The nanobody in this design covered a small patch on a DUF1318 domain-containing protein from Enterobacterales, centred on two helical stretches and the loop between them. Leucine, valine and methionine side chains gave the patch a hydrophobic middle, with polar and charged residues around it.

Target sequence: MKAIYAGITAFFLLFSSASWALTLQDAKRQGLVGETLSGYLAPVNESAQAKEFADKINQARLEQYKKVAEQNGLRTEDVAKMAGKKLIDRAPSGEYVKGINGLWLKK

Starting nanobody: EVQLVESGGGLVQAGGSLRLFCAASGFTVSSYNMAWLRQAPGKRREWVALILPQDWTFYADSVKDRFTISRDNAKNTVSLQMNSLKPEDTAIYFCARKSGKRVALWGQGTQVTVSS

This is the structural model for those sequences.
Amino acid sequence: MKAIYAGITAFFLLFSSASWALTLQDAKRQGLVGETLSGYLAPVNESAQAKEFADKINQARLEQYKKVAEQNGLRTEDVAKMAGKKLIDRAPSGEYVKGINGLWLKK
Amino acid sequence: EVQLVESGGGLVQAGGSLRLFCAASGFTVSSYNMAWLRQAPGKRREWVALILPQDWTFYADSVKDRFTISRDNAKNTVSLQMNSLKPEDTAIYFCARKSGKRVALWGQGTQVTVSS
């Protein structure tokens, strides 16, 4: 049915919570972090804030990618790369994405 | 009642292209993980390509960047475009519906022969 999509959808929803911390949407809109083809966030600048935010999100992303990979007999890296492609394709105008050459591109 | 029927196999020269088709009946391909597998003479059956709902696609390393799996929801078919074919791609190709890591339903297969 929707097991893979539900898992991926739930993955992104888990990171929409806000308290004093930035939401993922806000961090991307502000250009603090950006999507990469690997499926993981990278800091757009090298600030400690950006790195800490990316590390936290990436830990949770890794766990979800592992789950999808195990459920489907895939490598975690391949699941992450496919997620990265989708996230970059969906990134709205004004957000930063990192291309295959390692350079930032503002959508 | 549920059935997968492959077609489009044949003889092709190395470097050529071929497109395989898989027609499904009794279920909707867009709701399932669908795959292509192949079995070369004297070898174990190996997976080739996987398409998940909403068009997530994955490929075995041996065919990556040469083969493309796709789905036509209106015709209820899955396709495999095979480019830059090599003699080692010679095999019977099977369409499959996956359940987790396992194959839940197989077609009868279609032969692809790549001559040098």

Nothing here was measured in an experiment; the structures and the effects on binding were all computed. Residues are numbered sequentially along each chain, without an antibody numbering scheme.

At the start, binder Phe58 in CDR2 lay against target Leu74, Asp78, Val79 and Met82, and binder Trp47 and Leu50 also met Leu74. Binder Trp56 covered target Ile8, Met82, Ala83 and Lys86. Binder Asn33 hydrogen-bonded to target Asn72, while binder Asp61 and Lys101 formed salt bridges with target Arg75 and Glu70, respectively. Binder Leu52, Pro53 and Gln54 rested on Ile4 and Tyr5, near the target's N-terminus. Each candidate added one mutation to the best design so far, called the reference.

## Candidate 1: Pro53Thr

Pro53Thr, in CDR2, improved predicted binding and was carried forward. The proline had rested against target Tyr5, with a backbone hydrogen bond between the two residues, whereas threonine made no lasting contact with the target. Losing contacts does not explain a gain, though removing proline's backbone constraint may have let the loop settle more favorably.

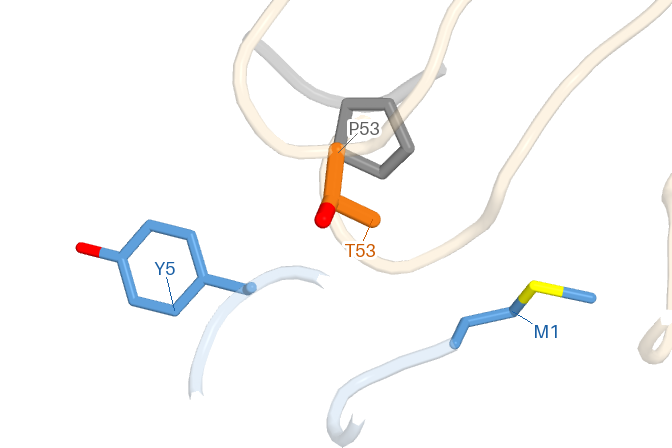
Pro53Thr is shown with the old side chain in gray, the new one in orange, and target Met1 and Tyr5 in blue. Each close-up shows one of several predicted models, with close polar atoms joined by dashes; the discussion ignores those that don't recur across predictions.

## Candidate 2: Asn33Tyr

With Asn33Tyr in CDR1, computed binding went down sharply, and the mutation was dropped. The tyrosine leaned on target Asn72 but lost the hydrogen bond that asparagine had made to it. Binder Lys101 also came away from target Gly73. A bulky ring was probably a poor substitute for a compact polar partner here.

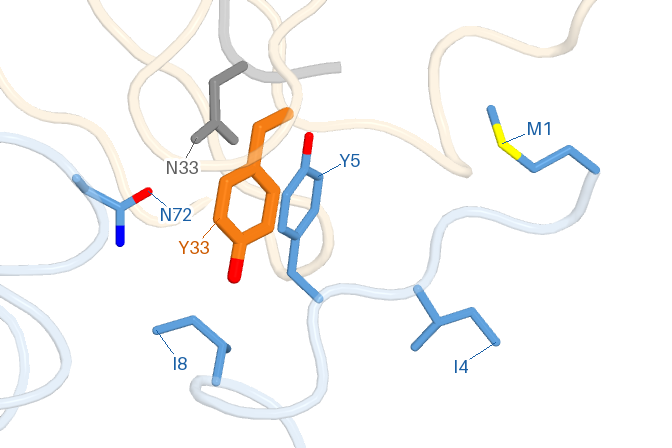
Asn33Tyr is shown with target Asn72 and the N-terminal residues Met1, Ile4, Tyr5 and Ile8.

## Candidate 3: Leu52Met

The CDR2 mutation Leu52Met left predicted binding essentially unchanged, so leucine stayed. In the reference, Leu52 only grazed target Asn72. Methionine brushed both Val68 and Asn72, and binder Lys101 gained contact with Asn72 as well. The position seemed to tolerate another hydrophobic side chain of similar size without benefiting from it.

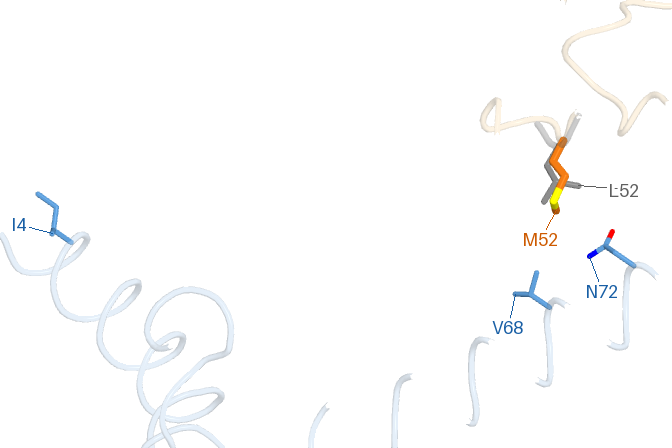
Leu52Met appears alongside target Ile4, Val68 and Asn72.

## Candidate 4: Phe58Tyr

Phe58Tyr, in CDR2, gave a far poorer predicted binder and was discarded. Phenylalanine had nestled among target Leu74, Asp78, Val79 and Met82. The tyrosine variant could not be placed reliably on the target, so its contacts were uncertain. One possibility is that the extra hydroxyl was hard to accommodate on this largely nonpolar surface.

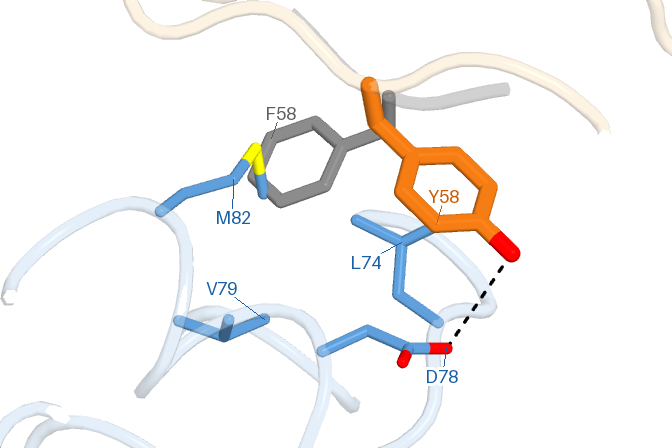
Phe58Tyr is drawn with target Leu74, Asp78, Val79 and Met82.

## Candidate 5: Gly100Leu

The modelled interface deteriorated with Gly100Leu in CDR3, and glycine was retained. Glycine had lightly touched target Gln71, while leucine found no consistent partner. Binder Leu50 gained contact with target Asn72, but binder Lys101 lost its contact with Gly73. Glycine's backbone freedom may have helped to position the neighboring lysine.

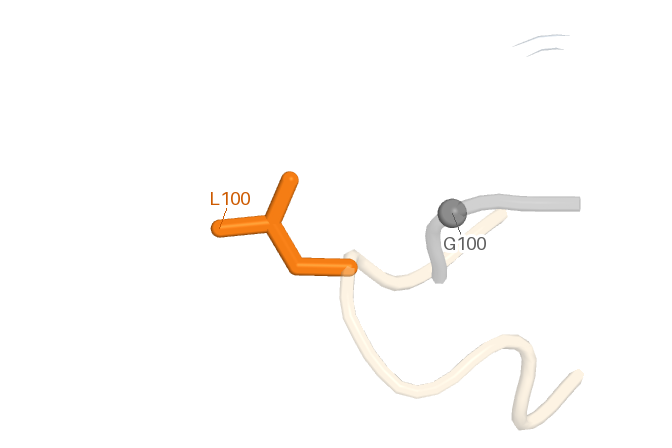
Gly100Leu is shown with the old binder overlaid on the new pose and no target residue near enough to draw.

## Candidate 6: Gln54Asn

Computed binding went up with Gln54Asn in CDR2, and this candidate became the reference. The mutation kept the amide and shortened the side chain by one methylene group. Neither the glutamine, at this stage, nor the asparagine held a persistent contact with the target, so the contacts did not explain the gain. An effect on loop shape is plausible, since asparagine often suits turns.

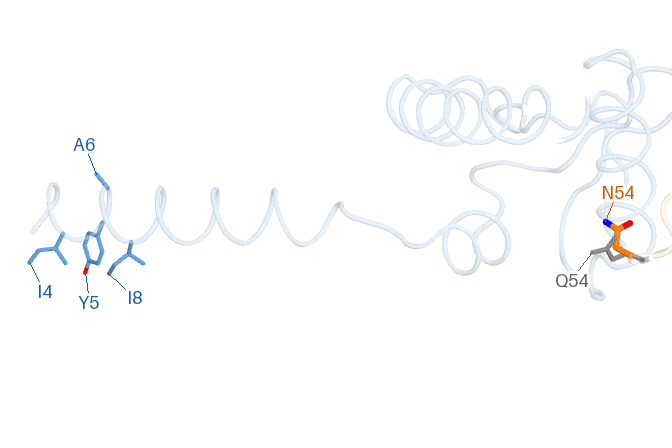
Gln54Asn is shown with target Ile4, Tyr5, Ala6 and Ile8.

## Candidate 7: Asn33Val

Asn33Val in CDR1 reduced predicted binding and was not kept. Valine only skimmed target Asn72, where asparagine had formed a hydrogen bond. Because valine is compact, bulk alone was unlikely to account for the losses at this position. What the valine and tyrosine variants shared was the missing hydrogen bond.

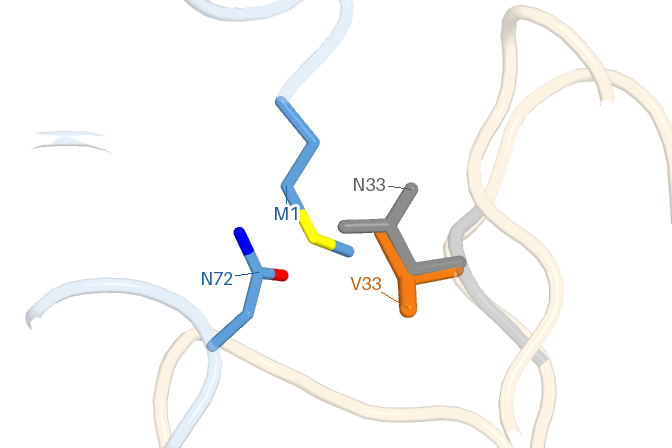
Asn33Val is shown with target Met1 and Asn72, with the old binder superimposed on the new pose.

## Candidate 8: Thr57Tyr

Thr57Tyr, in CDR2, made a better predicted binder and joined the reference. Threonine had scarcely reached target Met82, whereas the tyrosine settled against it. Methionine's flexible, sulfur-containing side chain pairs well with aromatic rings, and binder Trp56 and Phe58 already touched this one. The gain probably came from covering it more fully.

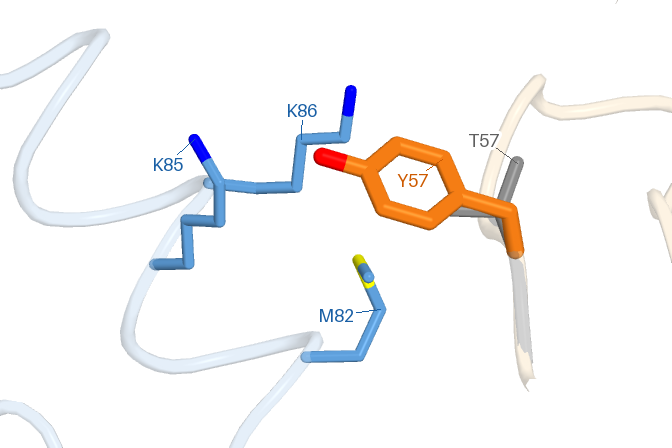
Thr57Tyr is drawn beside target Met82, Lys85 and Lys86.

## Candidate 9: Phe58Tyr beside Tyr57

Phe58Tyr was tried again, now with Asn54 and Tyr57 in the binder, and computed binding went down steeply. The reference kept phenylalanine. This time the tyrosine could be placed, and it met the same target residues as the original ring: Leu74, Asp78, Val79 and Met82. A close approach between the negative charges of binder Asp61 and target Asp78 even disappeared. These contacts did not account for the loss, although the cost of partly burying a hydroxyl would fit both tyrosine results.

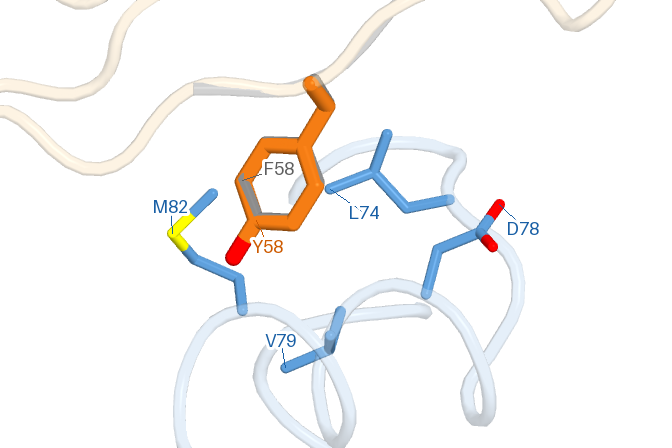
Phe58Tyr in the Tyr57 background is shown with target Leu74, Asp78, Val79 and Met82.

## Candidate 10: Lys98Arg

Predicted binding was about the same after Lys98Arg in CDR3, and the mutation was not adopted. Lysine had made no stable contact with the target, while arginine hydrogen-bonded to the backbone of target Asn72. A new hydrogen bond can be worth little when it replaces bonds to water and restrains a flexible side chain, which may have happened here.

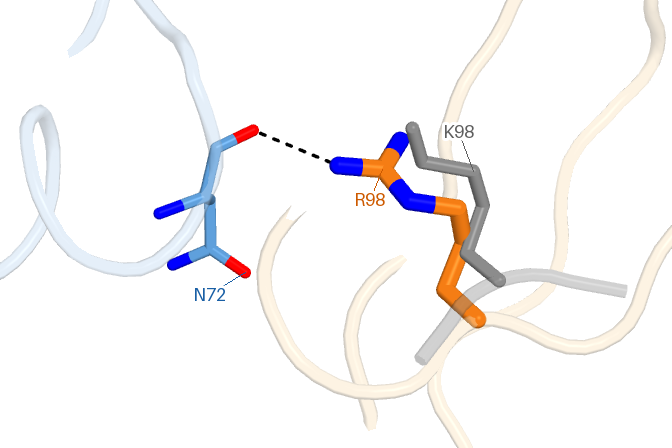
Lys98Arg appears with target Asn72.

## Candidate 11: Tyr57Asp

The CDR2 mutation Tyr57Asp produced a poorer predicted binder, so tyrosine remained. Aspartate made only glancing contact with target Met82, much as the original threonine had. This supported the idea that the position benefited from a large ring against the methionine, which a short, charged side chain could not supply.

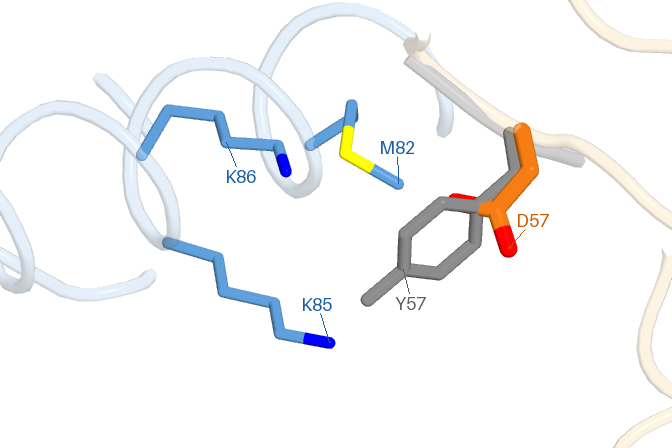
Tyr57Asp is shown with target Met82, Lys85 and Lys86.

## Candidate 12: Phe58Leu

Phe58Leu in CDR2 greatly reduced predicted binding and was set aside. The phenylalanine had spanned target Leu74, Asp78, Val79 and Met82, but no dependable arrangement of the complex emerged with leucine. Since leucine is also nonpolar, the result suggested that the ring's size and flat shape mattered in addition to its hydrophobicity.

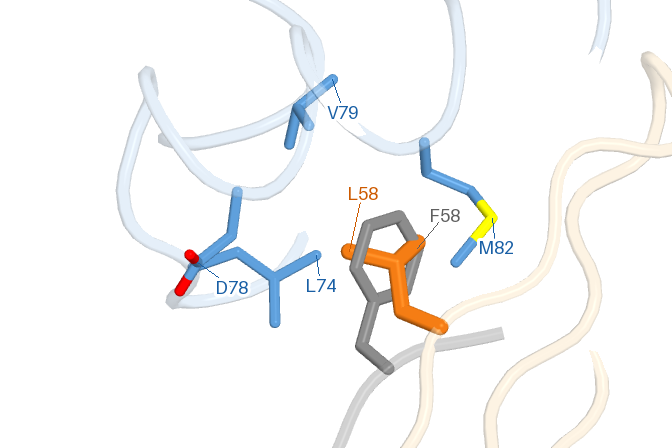
Phe58Leu is drawn with target Leu74, Asp78, Val79 and Met82.

## Candidate 13: Asp55Gln

Computed binding hardly moved with Asp55Gln in CDR2, and the reference stood. Both side chains made only marginal contact with target Lys86. An aspartate near a lysine might look valuable, but removing the charge had no clear cost, so this pairing probably contributed little.

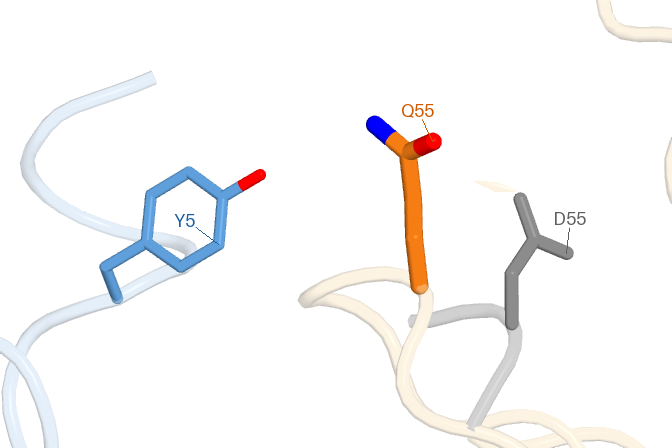
Asp55Gln is shown with target Tyr5.

## Candidate 14: Leu52Gln

With Leu52Gln in CDR2, the modelled interface deteriorated severely, and leucine was kept. Leucine had only brushed target Asn72, yet the glutamine variant had no trustworthy placement on the target. So slight a contact could not explain the size of the loss. As methionine had been tolerated, a nonpolar side chain here may have supported the binder's own loop structure.

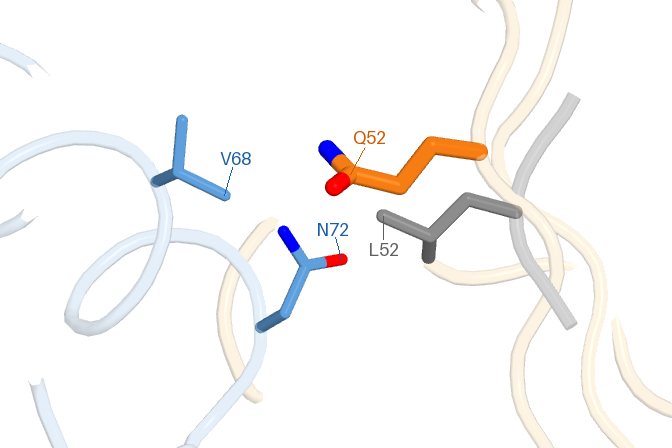
Leu52Gln appears with target Val68 and Asn72.

## Candidate 15: Phe58Gly

The candidate carrying Phe58Gly in CDR2 was a much poorer predicted binder and went no further. Glycine removed the whole side chain that had covered target Leu74, Asp78, Val79 and Met82, and the binder's position became uncertain. The likely cause was the loss of central hydrophobic packing, perhaps compounded by a looser backbone.

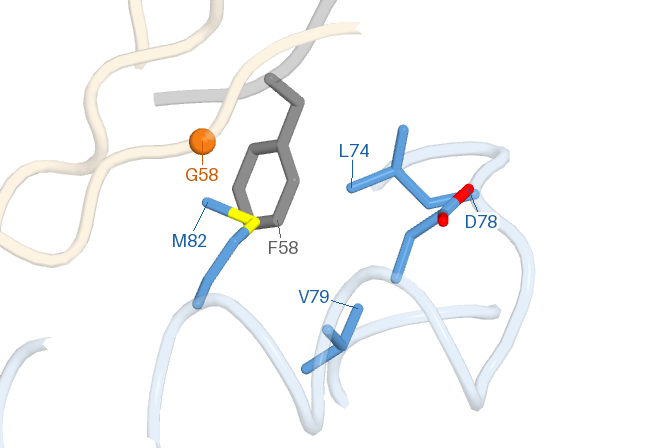
Phe58Gly is shown with target Leu74, Asp78, Val79 and Met82.

## Candidate 16: Tyr57Trp

Tyr57Trp, in CDR2, left predicted binding roughly level, so tyrosine stayed in the reference. Tryptophan preserved the contact with target Met82 and extended to Lys85 and Lys86, while binder Asp55 gained a backbone hydrogen bond with Lys86. The additions brought no clear benefit, which suggested that either ring already captured the useful interaction with the methionine.

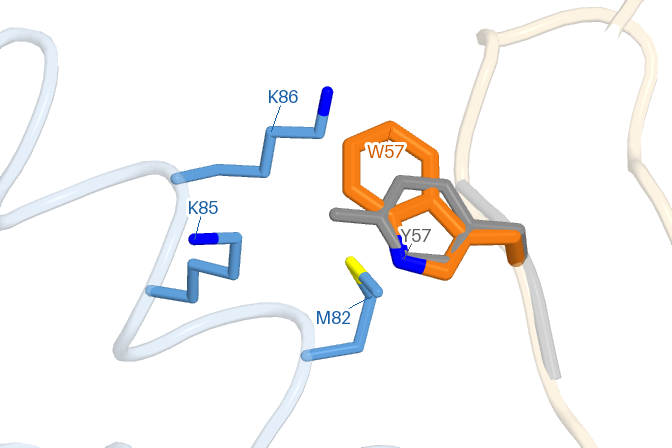
Tyr57Trp is drawn beside target Met82, Lys85 and Lys86.

## Candidate 17: Asn33Ile

Computed binding went down a long way with Asn33Ile in CDR1, and asparagine was retained. Isoleucine made faint contact with target Asn72 and had no polar group to replace the hydrogen bond. That bond was missing in every substitution tried here, making it the likeliest common cause. The contacts did not show why isoleucine cost more than valine had.

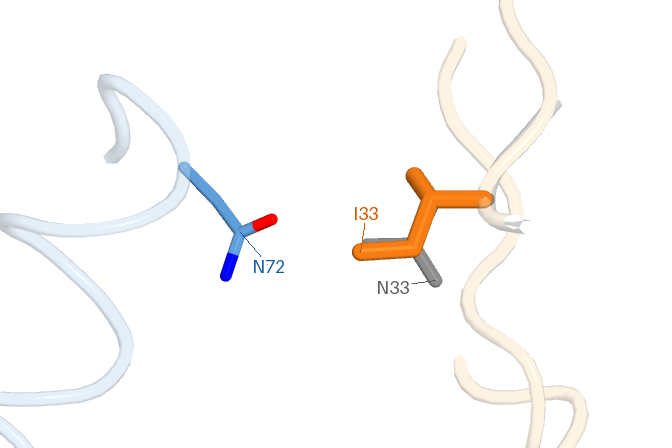
Asn33Ile is shown with target Asn72.

## The final design and what the predictions favored

The best design carried Pro53Thr, Gln54Asn and Thr57Tyr, all in CDR2. It was a far better predicted binder than the starting nanobody, and its interface was modelled with confidence.

Final sequence: EVQLVESGGGLVQAGGSLRLFCAASGFTVSSYNMAWLRQAPGKRREWVALILTNDWYFYADSVKDRFTISRDNAKNTVSLQMNSLKPEDTAIYFCARKSGKRVALWGQGTQVTVSS

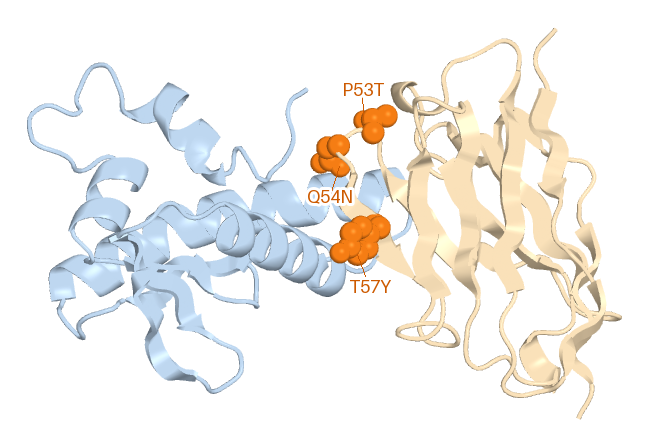
The whole final complex is shown with the target in pale blue, the binder in pale orange, and the side chains that differ from the start as orange spheres.

The predictions favored aromatic and hydrophobic coverage of target Leu74, Val79 and Met82. Binder Phe58 was central, with tyrosine, leucine and glycine all causing large losses. At binder position 57, tyrosine or tryptophan against Met82 did better than a short polar or acidic residue. Binder Trp47 and Leu50 on target Leu74, and binder Trp56 on target Met82, Ala83 and Lys86, completed this surface, though none of them was mutated.

At the polar edge, the predictions favored binder Asn33 hydrogen-bonded to target Asn72 over aromatic or branched nonpolar replacements. The salt bridges from binder Asp61 to target Arg75 and from binder Lys101 to target Glu70 persisted, and Lys101 also lay against target Asn72 and Gly73 and shared a backbone hydrogen bond with Gln71. These interactions went untested by direct mutation, as did the closeness of binder Asp61 to the like-charged target Asp78.

Among binder positions with little direct contact, the predictions favored leucine or methionine at 52, threonine at 53, asparagine at 54 and glycine at 100, and they argued against glutamine at 52 or leucine at 100. The starting contacts with the target's N-terminus appeared dispensable, and extra peripheral contacts brought no clear gain. Above all, the predictions favored keeping the binder's Phe58 and Asn33 intact, with a nonpolar residue at 52 and an aromatic ring at 57.